The target was an SCP2 domain-containing protein from Deferribacterales: MENILNEAIQNYKGMSEKTTIYFIVDESIKKTVVADLDKLEVHDGKTVDNADCVCKISSNLFKKIWYENYKPGMKEIFSGELKTNNPEILQNFLKACGK

The starting binder was a nanobody, numbered sequentially along its chain: ELQLVESGGGLVQAGGSLTVSCAASGSPLSDYQVGWSRQAPGKERELVAEILLFGGTKYADTVKGRFTISRDNAKNTLYLQMNSLKPEDTAMYYCAAVRPHNITEPPKGYWGQGTQVTVSG

Predicted complex (target, then binder):
Amino acid sequence: MENILNEAIQNYKGMSEKTTIYFIVDESIKKTVVADLDKLEVHDGKTVDNADCVCKISSNLFKKIWYENYKPGMKEIFSGELKTNNPEILQNFLKACGK
Amino acid sequence: ELQLVESGGGLVQAGGSLTVSCAASGSPLSDYQVGWSRQAPGKERELVAEILLFGGTKYADTVKGRFTISRDNAKNTLYLQMNSLKPEDTAMYYCAAVRPHNITEPPKGYWGQGTQVTVSG
Repeated sequence: MENILNEAIQNYKGMSEKTTIYFIVDESIKKTVVADLDKLEVHDGKTVDNADCVCKISSNLFKKIWYENYKPGMKEIFSGELKTNNPEILQNFLKACGK
Repeated sequence: ELQLVESGGGLVQAGGSLTVSCAASGSPLSDYQVGWSRQAPGKERELVAEILLFGGTKYADTVKGRFTISRDNAKNTLYLQMNSLKPEDTAMYYCAAVRPHNITEPPKGYWGQGTQVTVSG
């Protein structure tokens, strides 16, 4: 996870508006991402009350998306390996990081 | 509430083609990740094609190159074009939809009653 988030900070190209994403990885690793217009900040734990997007994901699936250009489908949604309240924000964030 | 009704199944000879349709009502299909699954007698249900919510398609290896999924948002209808049909494609075909909503609740899936496709050799 730390490698992915460090790469995100380095590769981030920006988003059209300041966006907060709360990641919960493997039910245990919690990170708050603040995606500003031209920079990305990553904070440990939950640092905002109402993130624009909450994403629960397994570390294995996150690595497949990040390193293998894997596109999750209905199988991952039904199994609960990917849960998010805003898949559009998640997709836009990944695109902003080159993924 | 989203409702799905399949149609277009039937008997077709091996090597032939068939299109099945899934008419949706109650909600726009464009809000859902949608797909087609199938179940042959004595087999587990298999997801054969899907349209990803963010765009793009995925196919099972068993149908890749032969089946094409498409959606007409104006008609709120999902299609599966099946070409070069084989006897092993014989199955009940089900339209499916899911939205990856709500972090605290299980995702809700929607299915139709199915349409039978029978491929004779």

All structures and changes in binding described here were predicted by computation, and none was measured.

## Candidate 1: P107Q

Pro107, in the binder's CDR3, rested on the target's helical residues Ile77 and Phe78. Binding-wise, the P107Q variant was predicted to be improved, and it became the running best.

Gln107 kept only the Ile77 contact. Elsewhere, however, binder Ala96 met target Met74, and binder His101 and Asn102 formed backbone hydrogen bonds with the target strand at Thr84. Removing the rigid proline may have let the loop settle along that strand.

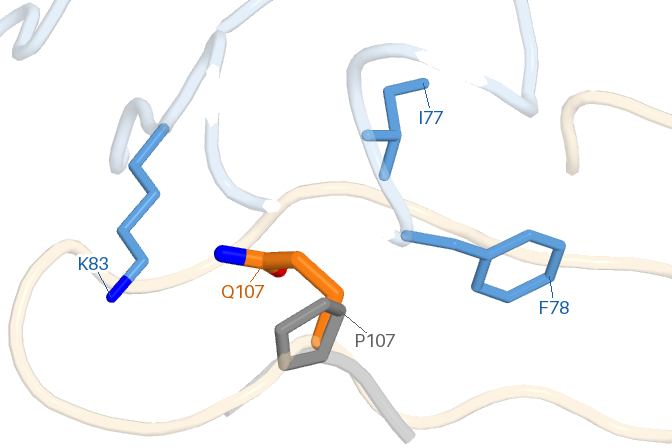
P107Q is shown with the old side chain in gray, the new one in orange, and target Ile77, Phe78 and Lys83 in blue. Each close-up shows one of several predicted models, with close polar atoms joined by dashes; the text follows the consensus of the predictions, so the two can differ.

## Candidate 2: G35D and V98Y

Gly35 in CDR1 grazed target Met74, while Val98 in CDR3 lay against target Met74, Ile77 and Phe78. In the running best, G35D with V98Y was predicted to be strongly unfavorable to binding. No reliable pose emerged. A charge or a bulky ring may have been hard to accommodate beside this nonpolar patch.

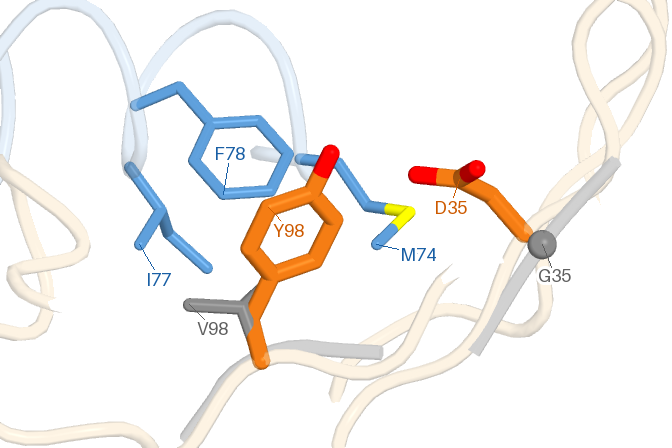
V98Y and G35D are laid onto the earlier design's pose, beside target Met74, Ile77 and Phe78.

## Candidate 3: L52I and R99K

Leu52 in CDR2 leaned on target Lys71, and Arg99 in CDR3 only brushed target Pro87. The expected effect of L52I and R99K on affinity was detrimental.

Ile52 still reached Lys71, but Lys99 found no stable partner. Binder Ala96 and Pro100 lost their contacts with target Met74 and Ile77, and binder His101 lost its backbone bond. Even these conservative exchanges apparently shifted CDR3.

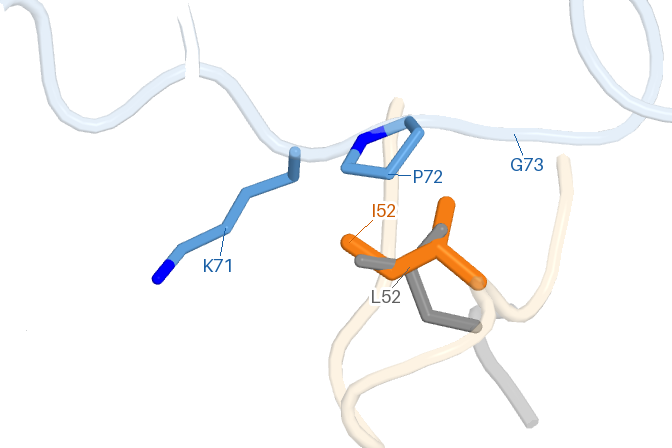
L52I is shown with target Lys71, Pro72 and Gly73.

## Candidate 4: F54V

Phe54 in CDR2 lay against a target helix at Pro87 and Gln91. The F54V mutation compromised predicted affinity for the target.

Valine kept those partners and added target Glu88, but binder Gln33 left target Gly73, and the binder's Ala96 contact and His101 bond disappeared. A small branched side chain probably filled the space less well than a ring.

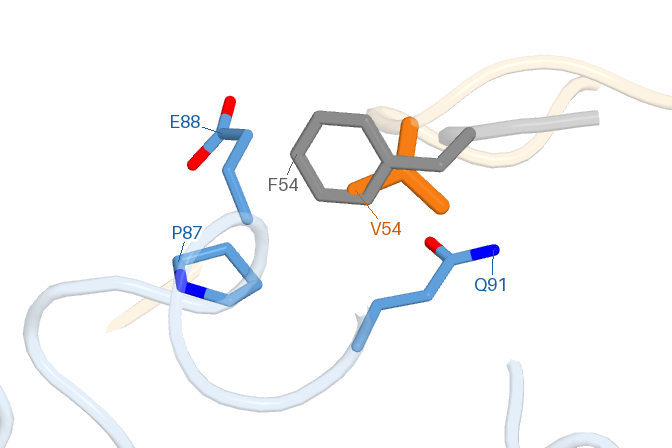
F54V is shown with target Pro87, Glu88 and Gln91.

## Candidate 5: L52V

L52V shortened the binder leucine that touched target Lys71. In modelled binding, the variant was impaired.

Val52 lost Lys71 and only skimmed target Pro72 and Gly73. Binder Gln107 gained target Phe78, but the binder's Ala96 contact and Asn102 backbone bond were lost. Leucine's reach and shape seemed better suited to the lysine, whose long hydrocarbon stem can offer a packing surface.

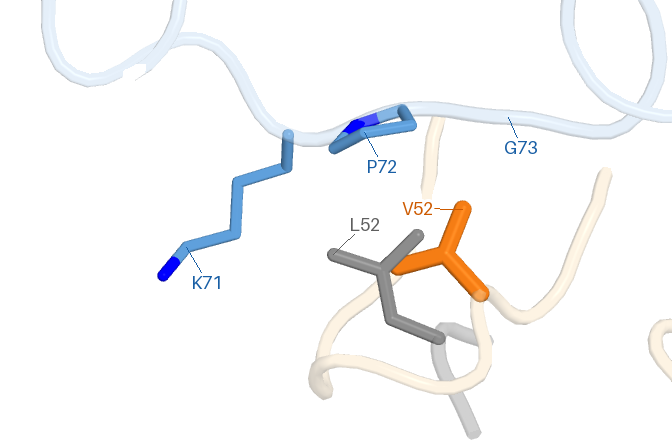
L52V appears beside target Lys71, Pro72 and Gly73.

## Candidate 6: V34W and A96W

Val34 in CDR1 made marginal contact with target Met74, against which Ala96 in CDR3 sat directly. Placed in the running best, V34W and A96W seemed highly unfavorable to predicted binding. The complex could not be modelled with confidence. Tryptophan may have crowded the methionine at position 96, or disturbed the nanobody's own fold at position 34.

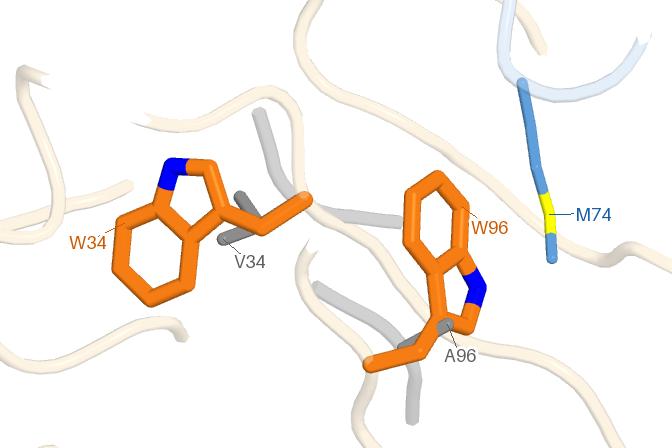
A96W and V34W are shown with target Met74.

## Candidate 7: F54Y and G109I

Binder Phe54 contacted target Pro87 and Gln91, while Gly109 in CDR3 scarcely reached target Phe78. The computed effect of F54Y and G109I on affinity was detrimental.

Tyr54 added target Glu88, and Ile109 settled on Phe78. However, binder Ala96 left target Met74, and the backbone bonds to target Thr84 vanished. The new packing may have come at the expense of the strand pairing, though neither mutation could be singled out.

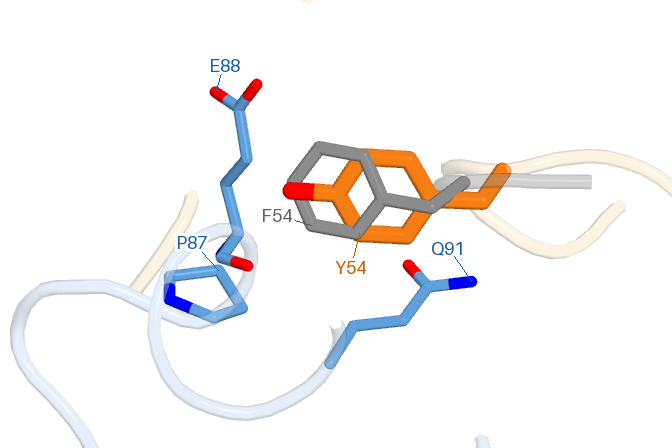
F54Y appears with target Pro87, Glu88 and Gln91.

## Candidate 8: Q33Y and K58V

In the running best, Gln33 of CDR1 touched target Gly73 and Ile77, and Lys58 of CDR2 hydrogen-bonded to target Tyr70 and the backbone of target Lys71. Together, Q33Y and K58V severely compromised predicted affinity. No dependable pose was found. Tyrosine may have been too large for its site, and valine could not have made lysine's side-chain bonds.

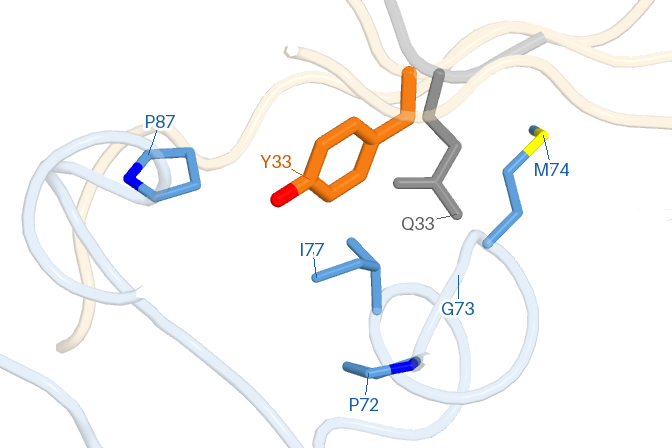
Q33Y is shown with target Pro72, Gly73, Met74, Ile77 and Pro87.

## Candidate 9: A96E

A96E placed an acidic side chain where the binder's alanine met target Met74. Binding-wise, the variant was predicted to be impaired.

Glu96 still touched Met74, and binder Phe54 gained target Leu90, but binder Asn102 lost its backbone bond and binder Gln107 left target Ile77. A longer, charged group beside methionine was probably costly to bury and may have displaced CDR3.

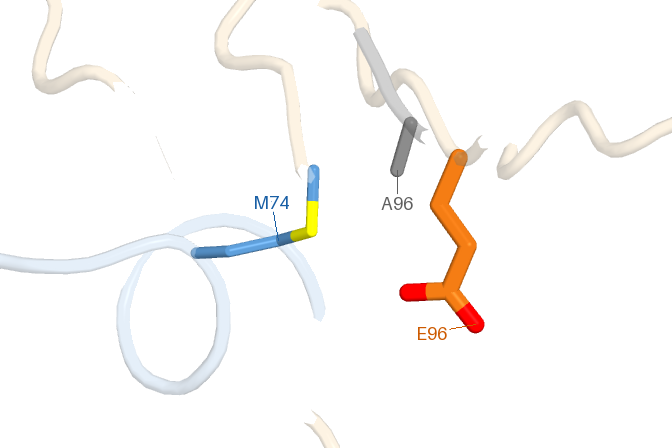
A96E is shown beside target Met74.

## Candidate 10: I103E and E105W

Ile103 in CDR3 lay across the target's strands at Val54, Lys56, Lys83 and Thr84, whereas binder Glu105 had no lasting contact. In the running best, I103E with E105W appeared very unfavorable to modelled binding.

The binder could not be placed reliably. The target lysines might seem to invite an acid, but isoleucine probably used their nonpolar stems, a role that suits glutamate poorly. The tryptophan's share in the result was unknown.

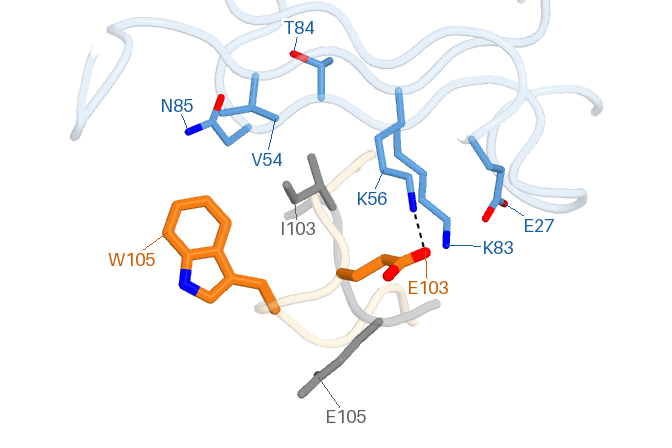
I103E and E105W are shown with target Glu27, Val54, Lys56, Lys83, Thr84 and Asn85.

## Candidate 11: A97V and T104V

In CDR3, Ala97 lightly touched target Met74 and Phe78, and Thr104 had no consistent partner. The expected effect of A97V and T104V on affinity was strongly detrimental. No trustworthy pose resulted, and the sparse original contacts did not explain so large a loss.

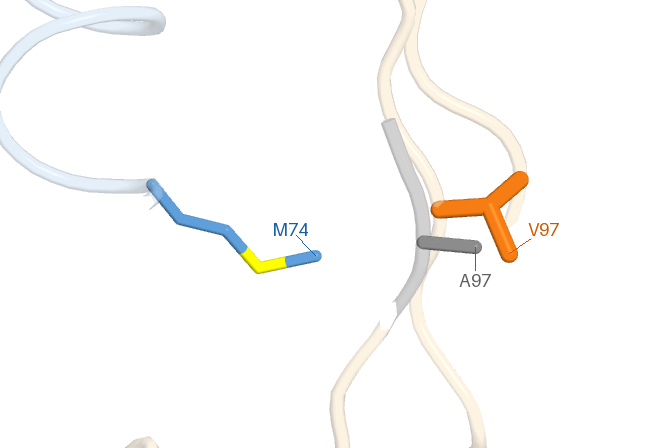
A97V is shown with target Met74.

## Candidate 12: G35D and N102P

Binder Gly35 lay at the fringe of target Met74, and binder Asn102 paired its backbone with that of target Thr84. The G35D and N102P mutations greatly compromised computed affinity.

The pose was uncertain. Proline lacks an amide hydrogen and restricts the backbone, so it may have broken the pairing. Aspartate near the methionine, also present in candidate 2, was another plausible cause.

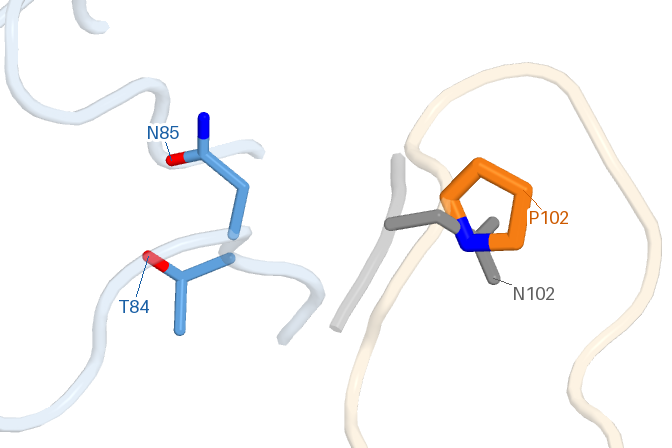
N102P is shown with target Thr84 and Asn85.

## Candidate 13: L52E and I103E

Binder Leu52 touched target Lys71, and binder Ile103 covered target Val54, Lys56, Lys83 and Thr84. In predicted binding, the variant carrying L52E and I103E was severely impaired. It gave no convincing pose. Both mutations traded hydrocarbon for acid beside lysines, suggesting that opposite charge could not replace the lost packing.

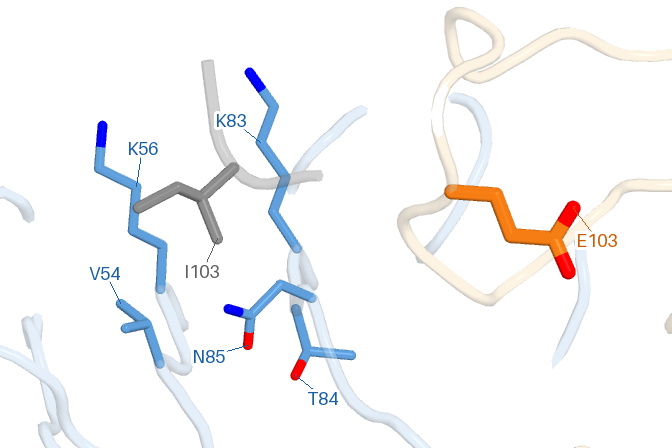
I103E is laid onto the earlier design's pose, with target Val54, Lys56, Lys83, Thr84 and Asn85.

## Candidate 14: V98F and N102H

Binder Val98 nestled among target Met74, Ile77 and Phe78, while binder Asn102 bonded to the backbone of target Thr84. When placed in the running best, V98F and N102H were computed to be highly unfavorable to binding. No pose could be assigned with confidence. As in candidate 2, a ring at position 98 may have overfilled the site, although neither aromatic was tested alone.

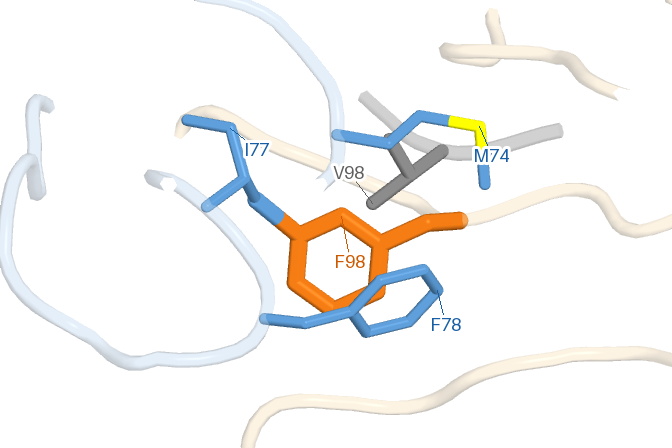
V98F is shown with target Met74, Ile77 and Phe78.

## Candidate 15: Q33V and Q107N

Binder Gln33 touched target Gly73 and Ile77, and binder Gln107 also rested on Ile77. The predicted effect of Q33V and Q107N on affinity was beneficial, and both entered the running best.

Val33 lay against target Gly73 and Met74. Asn107 kept the packing and hydrogen-bonded to the backbones of target Ile77 and Leu82. In CDR2, Leu53 moved from target Pro87 to Pro72, gaining a backbone bond there, and Phe54 reached target Leu90. Binder Glu50 lost target Gly73, and binder Lys58 lost its bond to target Tyr70. A compact nonpolar group by the methionine and a shorter, better-placed amide could each have helped.

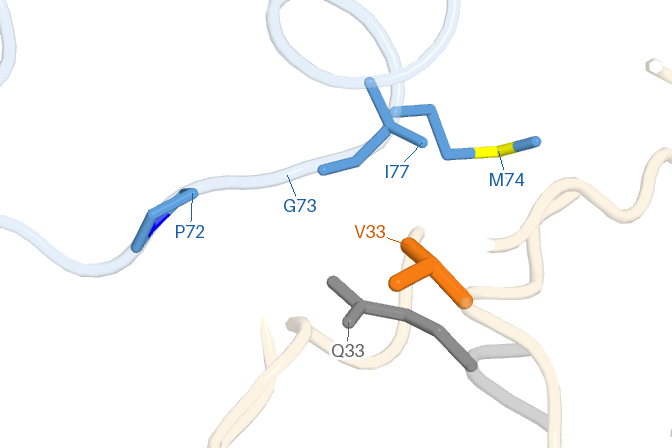
Q33V is shown with target Pro72, Gly73, Met74 and Ile77.

## Candidate 16: F54W and I103V

Binder Phe54 now touched target Pro72, Pro87, Leu90 and Gln91, while binder Ile103 remained on target Val54, Lys56, Lys83 and Thr84. The F54W and I103V mutations greatly boosted predicted affinity, and both were carried forward.

Trp54 spread over target Pro72, Leu90, Gln91 and Leu94 and hydrogen-bonded to the backbone of target Pro87. Val103 retained isoleucine's partners. The indole, with its broader face and hydrogen-bond donor, offered a plausible explanation, but the gain could be assigned only to the pair.

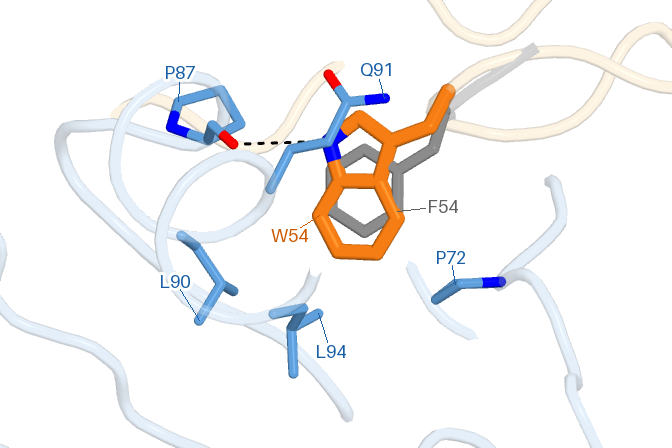
F54W is shown with target Pro72, Pro87, Leu90, Gln91 and Leu94.

## Candidate 17: L53F and A96V

Binder Leu53 held target Pro72 through packing and a backbone bond, and binder Ala96 touched target Met74. Binding-wise, the variant with L53F and A96V was predicted to be greatly impaired.

Phe53 abandoned Pro72 for target Pro87, and Val96 added target Phe78. Binder Val33 exchanged target Gly73 for Ile77, while binder Trp54 and Lys58 gained bonds to target Gln91 and Tyr70, respectively. However, binder Asn107 lost its bond to target Leu82, and framework Trp111 left Phe78. The added bulk probably shifted the binder into a poorer fit despite the new contacts.

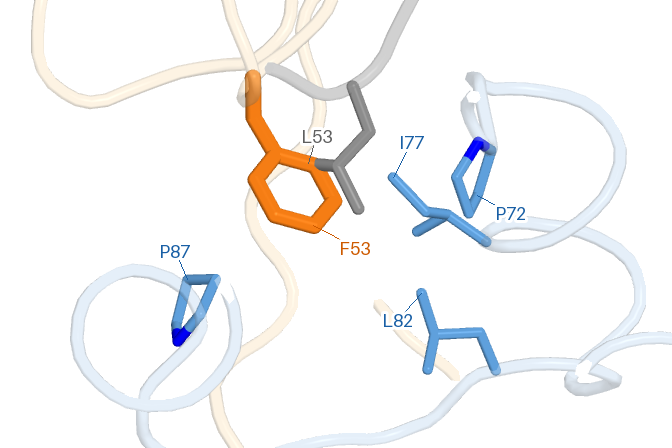
L53F is shown with target Pro72, Ile77, Leu82 and Pro87.

## What the predictions favored

Candidate 16 was the best overall, with predicted binding far better than that of the starting design. It carried Q33V, F54W, I103V and P107N, the last by way of glutamine: ELQLVESGGGLVQAGGSLTVSCAASGSPLSDYVVGWSRQAPGKERELVAEILLWGGTKYADTVKGRFTISRDNAKNTLYLQMNSLKPEDTAMYYCAAVRPHNVTEPNKGYWGQGTQVTVSG

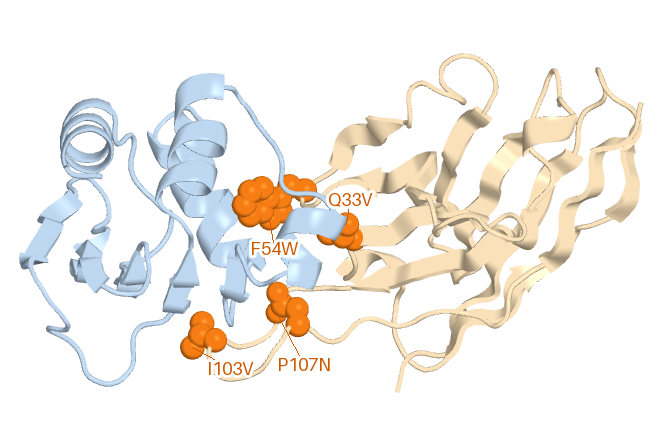
The final complex is shown with the target in pale blue, the binder in pale orange, and side chains that differ from the start as orange spheres.

The predictions favored a binder that met the target's Met74, Ile77 and Phe78 patch with compact nonpolar side chains at Val33, Ala96 and Val98. The binder's Leu47, Pro100 and Trp111 completed this packing, and its Glu50 bonded to the methionine's backbone. In CDR2, the preference was for leucines at 52 and 53 against target Lys71 and Pro72, and for a large aromatic with a hydrogen-bond donor, tryptophan, at 54.

In CDR3, the favored designs paired the backbone at 101 and 102 with target Thr84 and laid a branched aliphatic residue at 103 across the target's strands. They also carried an amide side chain in place of proline at 107.

Single mutations argued against shrinking binder positions 52 or 54 to valine and against glutamate at 96. Paired mutations, with less certain attribution, argued against acids at 35, 52 and 103, aromatic rings at 33, 53 and 98, added bulk at 96, and proline at 102.